# Tracing mutations in a minibinder against DNA polymerase III subunit chi

The target is the chi subunit of bacterial DNA polymerase III.

Target sequence: MTQIIFYSTAPLQVENTLFTLIEKSLEKGYKSLLLFQNKEKCSVIDEKLWTYKQNSFLPHLSEDEKISDEIDIPIYLSTKNENPYKADLLFSIDGFLPDNINNFERLIIIVDVNDKALLEKYKKYYLDINKDFEDIVFYKSDDNGKWIEENFMR

Starting binder: MKEIVEIIEDALSQVSSVANRLMAEQLYYGALDEIIIEFKKWAGGDISEKTFKEELEKIKVKYVQMGERLLN

Folding the sequences together gives this model.
Amino acid sequence: MTQIIFYSTAPLQVENTLFTLIEKSLEKGYKSLLLFQNKEKCSVIDEKLWTYKQNSFLPHLSEDEKISDEIDIPIYLSTKNENPYKADLLFSIDGFLPDNINNFERLIIIVDVNDKALLEKYKKYYLDINKDFEDIVFYKSDDNGKWIEENFMR
Amino acid sequence: MKEIVEIIEDALSQVSSVANRLMAEQLYYGALDEIIIEFKKWAGGDISEKTFKEELEKIKVKYVQMGERLLN
Repeated sequence: MTQIIFYSTAPLQVENTLFTLIEKSLEKGYKSLLLFQNKEKCSVIDEKLWTYKQNSFLPHLSEDEKISDEIDIPIYLSTKNENPYKADLLFSIDGFLPDNINNFERLIIIVDVNDKALLEKYKKYYLDINKDFEDIVFYKSDDNGKWIEENFMR
Repeated sequence: MKEIVEIIEDALSQVSSVANRLMAEQLYYGALDEIIIEFKKWAGGDISEKTFKEELEKIKVKYVQMGERLLN
């Protein structure tokens, strides 16, 4: 059963939170799919992933690139609700509302504490799907940057 | 893919260790840009893994040599 994790980040920390989680997931051997509603946001994240941290190469490709069937890409970025490279983890940060998520180990949603419109969009999504999933966790960043389990979707 | 990432990170580490100045950053990002191009060729099936590793070595040597010239 897919675990659903919601992160409410400190202001302006969505991208750093995403990249940290992607890096740790790669280290643990997970494959990640990043889904975007907005192609421009996808391109920005694609570019920033290359330079996130010096001496940390995050191998990734996007939907616009040619990918050989012989390559096992661990990080894939797309605007389509498809899982062509059999990712284990699904990330959404820009309001993409994925469906048919049962084949993922985790769905990870990351929202800035100050982004009220996006929070409301993800709250509606949560209310639509929560009865179908038993493992839903909420983390909020405290004033010291530590993650505290707190249901901020109520 | 883990072996490839380790080889890339080692190459970039060698490039960045030549100098700890603004030019060292430009050398690092220059090497990274060329490595990304070759990585995408390999991932797209345009070159073999062997060819990719050969191109990676050439990129590393090129940028290390540029950095060494800046120390003189």

All structures and binding outcomes here are predictions from modeled complexes, not measurements.

## Trial 1: K40E

Each trial is compared with the reference, the best design so far, which at first is the starting binder. K40E reverses a charge on the binder's second helix, where K40 lies against target W50 and L61 and forms a salt bridge with target E65. Honestly, the mutant looks like a big step backward in predicted binding. No reliable bound arrangement emerges, probably because glutamate replaces the attraction to E65 with repulsion. K40 stays.

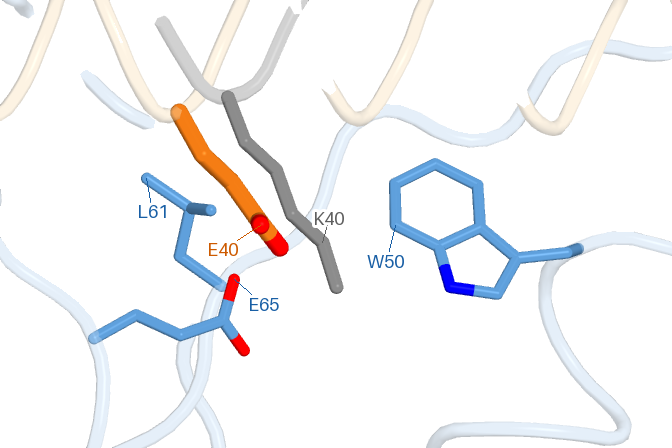
K40E laid onto the earlier design's pose near target W50, L61 and E65, with the old side chain gray, the new one orange and target residues blue. In every panel, a dashed line is a polar contact in that particular model; only those that persist from model to model count as bonds in the text.

## Trial 2: L22A

Binder L22, on the first helix, has no lasting contact with the target. As a result of L22A, predicted affinity rises sharply. Alanine makes no steady contact either, though binder F39 trades target I73 for L61. The smaller side chain may let the helices settle differently, but the contacts do not explain so large a gain. The L22A design becomes the reference.

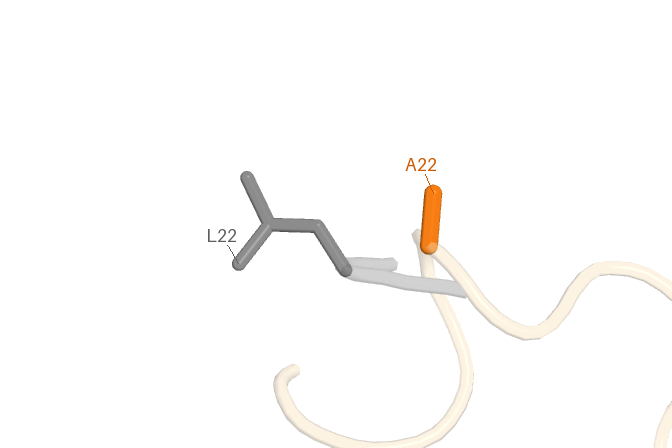
L22A, with no target residue close enough to be drawn.

## Trial 3: M1W

Binder M1, in the loop at the start of the chain, rests on target P59 and P74. In the M1W variant, predicted recognition of the target is far poorer than in the reference. Tryptophan keeps both prolines, reaches target I71, D72 and I73, and hydrogen-bonds to the D72 backbone. Extra contacts need not mean a better fit: the rigid ring may force its neighbors into less favorable positions. M1 is kept.

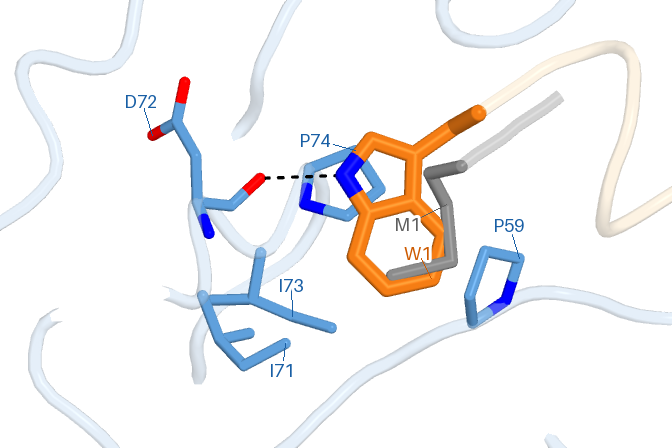
M1W beside target P59, I71, D72, I73 and P74.

## Trial 4: A43V

Binder A43, on the second helix, makes a backbone-to-backbone hydrogen bond with target S68. The A43V variant is predicted to bind about as strongly as the reference. Valine preserves that bond and touches target L61 and I71, while binder F39 loses L61, so the changes may cancel. The reference keeps alanine.

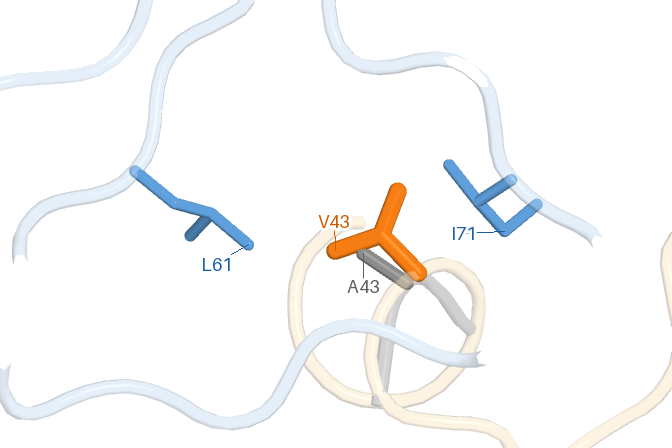
A43V beside target L61 and I71.

## Trial 5: L12M

Binder L12, on the first helix, only grazes target N55. The L12M mutant looks like a step backward in the prediction. Methionine reaches target F57, a reasonable nonpolar partner, so the contacts offer no clear explanation. Immobilizing a more flexible chain may cost more than it returns. L12 stays.

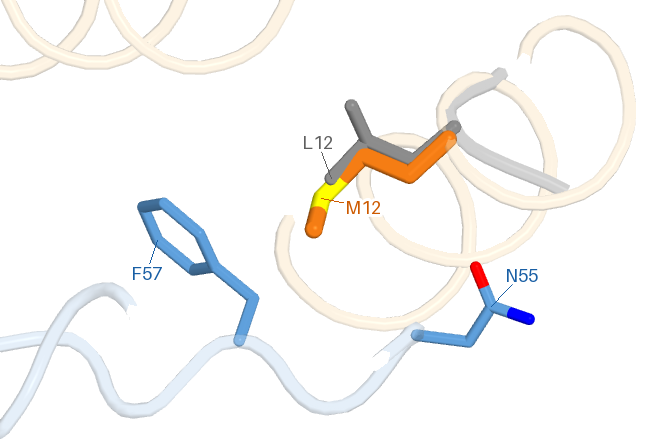
L12M near target N55 and F57.

## Trial 6: F39S

Binder F39 projects from the second helix into a nonpolar patch of target W50, F57, P59 and L61. As a result of F39S, predicted affinity falls steeply. The complex no longer has a trustworthy modeled arrangement. Small, polar serine presumably leaves bare the surface that the ring covered, and the mutation is dropped.

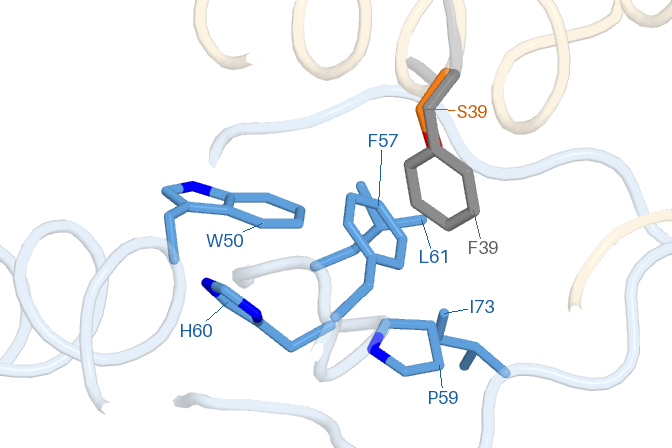
F39S laid onto the earlier design's pose, with target W50, F57, P59, H60, L61 and I73.

## Trial 7: Y28L

Binder Y28, on the second helix, lies against target Q54 and N55 and hydrogen-bonds to the N55 backbone. In the Y28L variant, modeled recognition is much poorer than in the reference. Leucine retains only Q54. Binder L12 and S16 pick up N55, but binder V5, E9 and K40 each give up some packing. A flat ring probably supports this target loop better than a shorter, branched chain. Y28 remains.

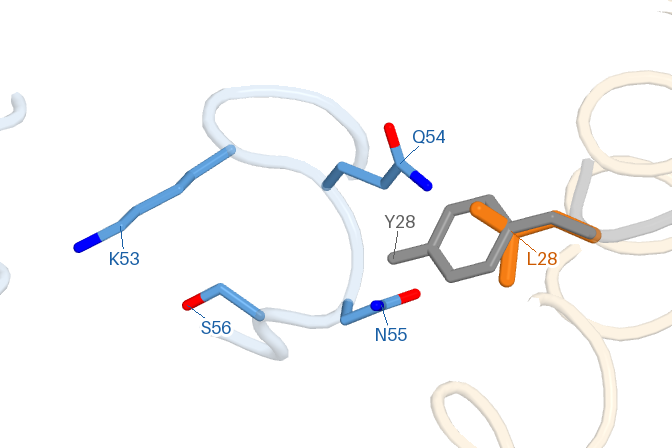
Y28L beside target K53, Q54, N55 and S56.

## Trial 8: I8V

Binder I8, on the first helix, sits against target F57. The I8V variant is expected to bind about as well as the reference. Valine still reaches F57, with small contact shifts elsewhere, suggesting that isoleucine's extra carbon is dispensable. The reference is unchanged.

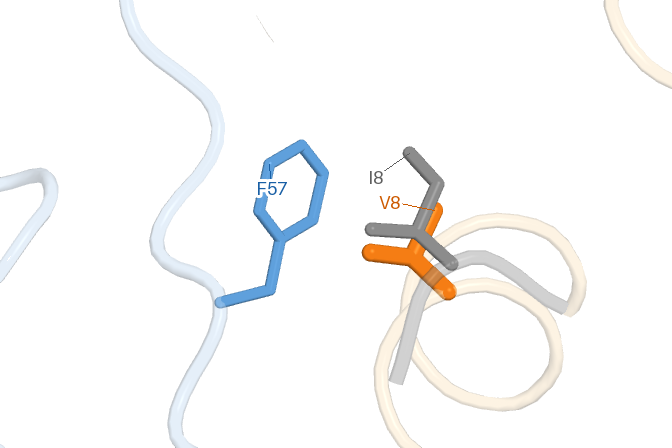
I8V beside target F57.

## Trial 9: V5L

Binder V5, on the first helix, touches target F57 and P59. Honestly, V5L looks like a setback for predicted binding. Leucine keeps both and adds target L26. Binder I35 and F39 also gain contacts, but binder E9 stops packing against target N55 and F57. The longer side chain may crowd the area around F57 and displace E9. V5 is retained.

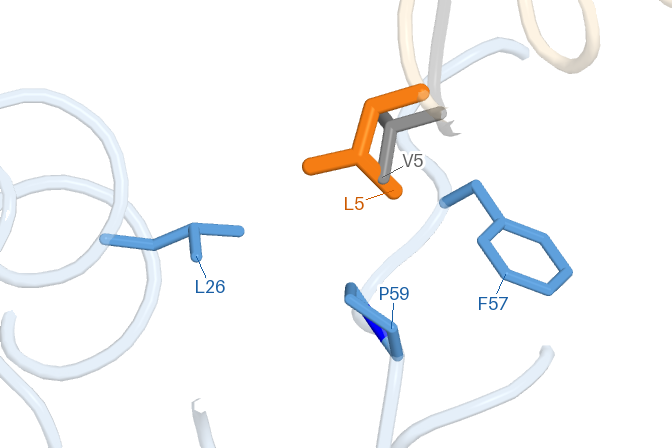
V5L among target L26, F57 and P59.

## Trial 10: F39I

This mutation returns to binder F39, whose ring spans target W50, F57, P59 and L61. With F39I, computed affinity drops greatly. Isoleucine holds W50 and F57 but misses P59 and L61. Taken with F39S, this suggests that being nonpolar is not enough: the patch seems to need the ring's breadth and reach. F39 stays.

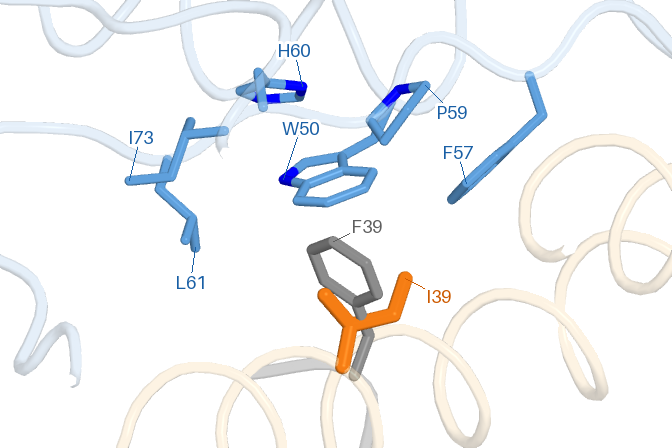
F39I with target W50, F57, P59, H60, L61 and I73.

## Trial 11: Y28W

Y28W puts a larger ring where binder Y28 meets target Q54 and hydrogen-bonds to the N55 backbone. In this variant, predicted recognition roughly equals that of the reference. Tryptophan touches only Q54, and binder K40 loses its packing on target W50. Both losses also occur with leucine, which fares far worse, so aromatic bulk probably matters more than the hydrogen bond. The reference keeps tyrosine.

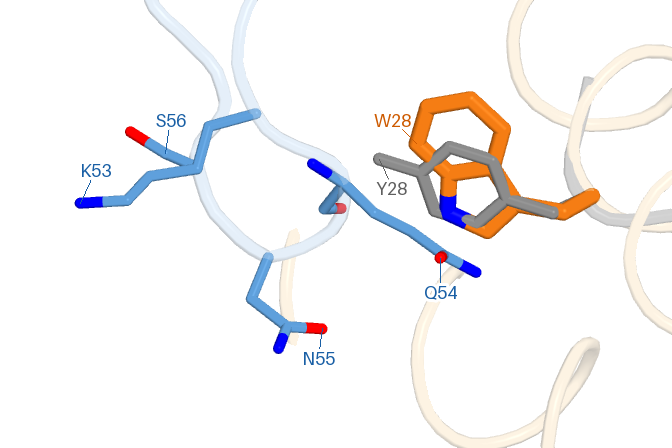
Y28W beside target K53, Q54, N55 and S56.

## Trial 12: I8M

Binder I8, which leans on target F57, now becomes methionine. The I8M variant is predicted to bind much less strongly than the reference. Methionine still touches F57, but binder L32 no longer does. Since valine is tolerated, the position seems to suit a compact, beta-branched side chain, while a long one may disturb its neighbors' packing. I8 stays.

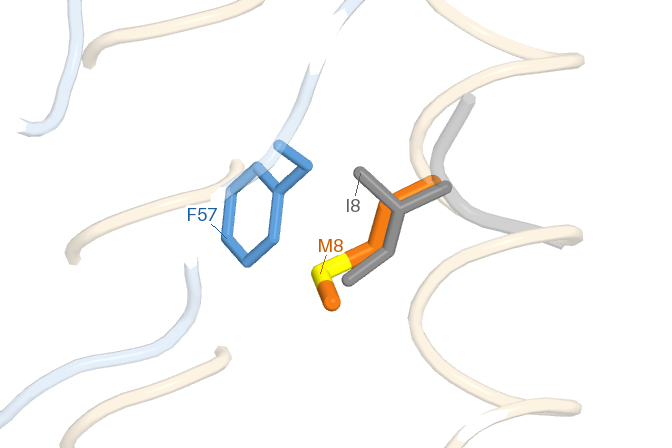
I8M beside target F57.

## Trial 13: S17V

Binder S17, on the first helix, makes no steady contact with the target. The S17V mutant looks like an improvement in predicted binding. Valine also stays clear of the target, but neighboring binder S16 gains a hydrogen bond to target Q54. Meanwhile, binder V5 loses its packing on target F57, and binder E9 its packing on target N55. The benefit is presumably indirect, perhaps a small shift of the helix. S17V joins L22A in the reference.

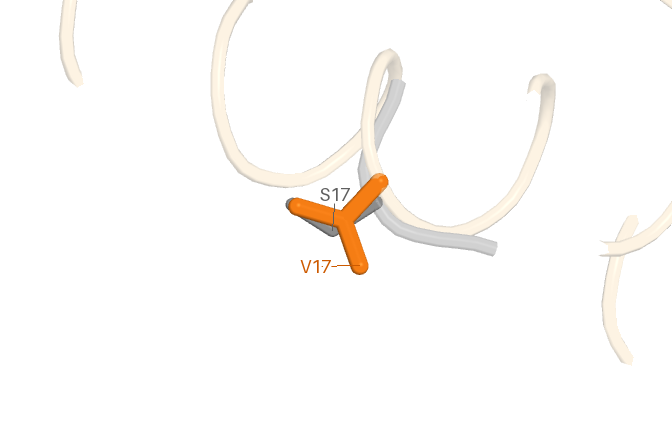
S17V, with no target residue close enough to be drawn.

## Trial 14: N20H

Binder N20, on the first helix, just brushes target Q54. After N20H, predicted affinity holds about level. Histidine makes no lasting contact, and the original one was probably too faint to matter. N20 is kept.

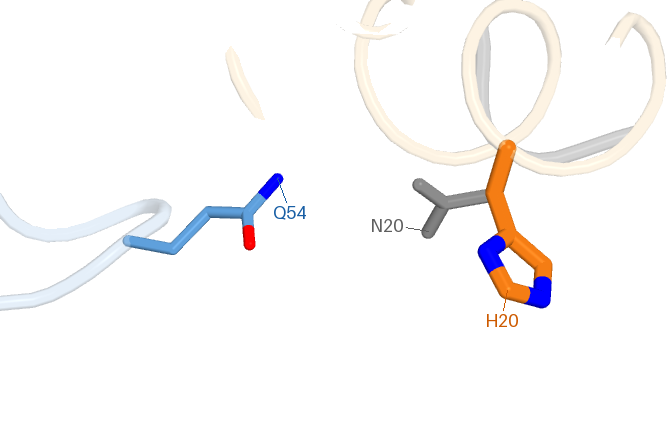
N20H near target Q54.

## Trial 15: S13L

Binder S13, on the first helix, has only glancing contact with target N55. In the S13L variant, modeled recognition is about the same as in the reference. Leucine likewise skims N55, and binder S16 loses its hydrogen bond to target Q54. That bond alone is therefore unlikely to explain the gain from S17V. The reference keeps serine.

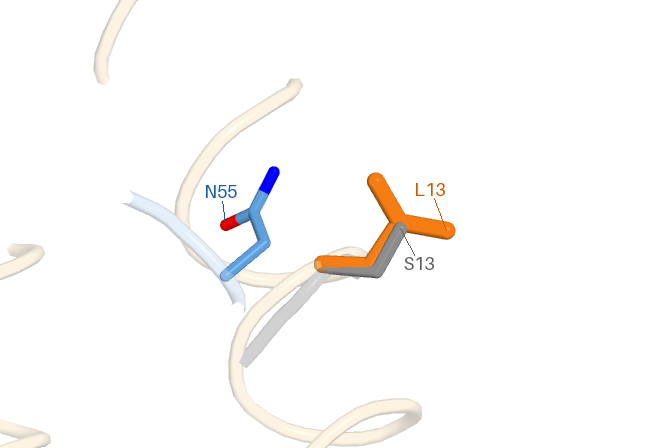
S13L near target N55.

## Trial 16: W42R

Binder W42, on the second helix, rests against target I71. The W42R variant is predicted to bind about as strongly as the reference. Arginine only grazes target E70 and I71, so the tryptophan's packing seems to contribute little, unless the nearby negative charge compensates for its loss. W42 stays.

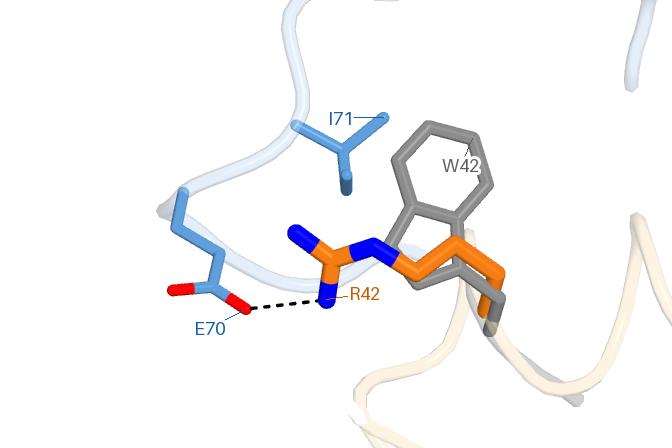
W42R near target E70 and I71.

## The resulting design

The best design carries L22A and S17V. It has a confidently modeled interface and is predicted to bind far better than the starting binder.

Final binder: MKEIVEIIEDALSQVSVVANRAMAEQLYYGALDEIIIEFKKWAGGDISEKTFKEELEKIKVKYVQMGERLLN

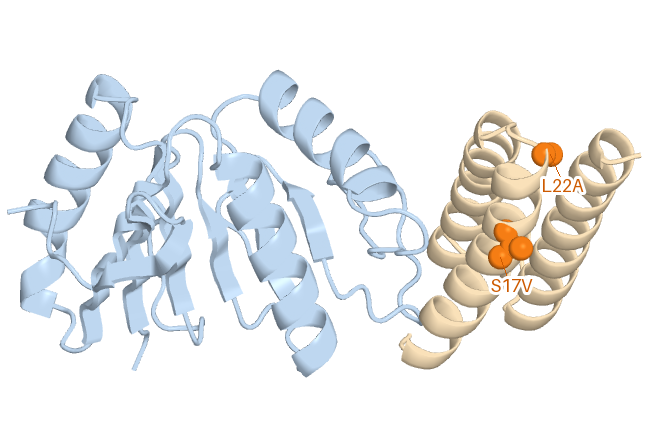
The whole final complex, with the target pale blue, the binder pale orange and the side chains that differ from the start as orange spheres.

## What this target wants from a binder

The predictions favor a broad aromatic ring at binder position 39, covering target W50, F57, P59 and L61, and a lysine at 40 to pair with target E65. They also favor an aromatic residue at 28, tyrosine or tryptophan, against target Q54. Around target F57 and P59, compact nonpolar side chains do best: valine at 5, and isoleucine or valine at 8. Leucine is preferred to methionine at 12, and methionine to tryptophan at 1.

In the final model, binder E9 hydrogen-bonds to the target's F57 backbone, S16 to target Q54 and N55, and Y29, L32 and I36 cover target T51, F57 and W50, respectively. None of these binder positions is mutated, so their preferences are untested. Positions 13, 20, 42 and 43 each tolerate the substitution tried.

The predictions argue against a negative charge facing E65, against removing the rings at 28 and 39, and against longer side chains around F57, even when they add contacts. Both predicted gains, alanine at 22 and valine at 17, come from residues with no steady target contact, so positions outside the interface also deserve attention.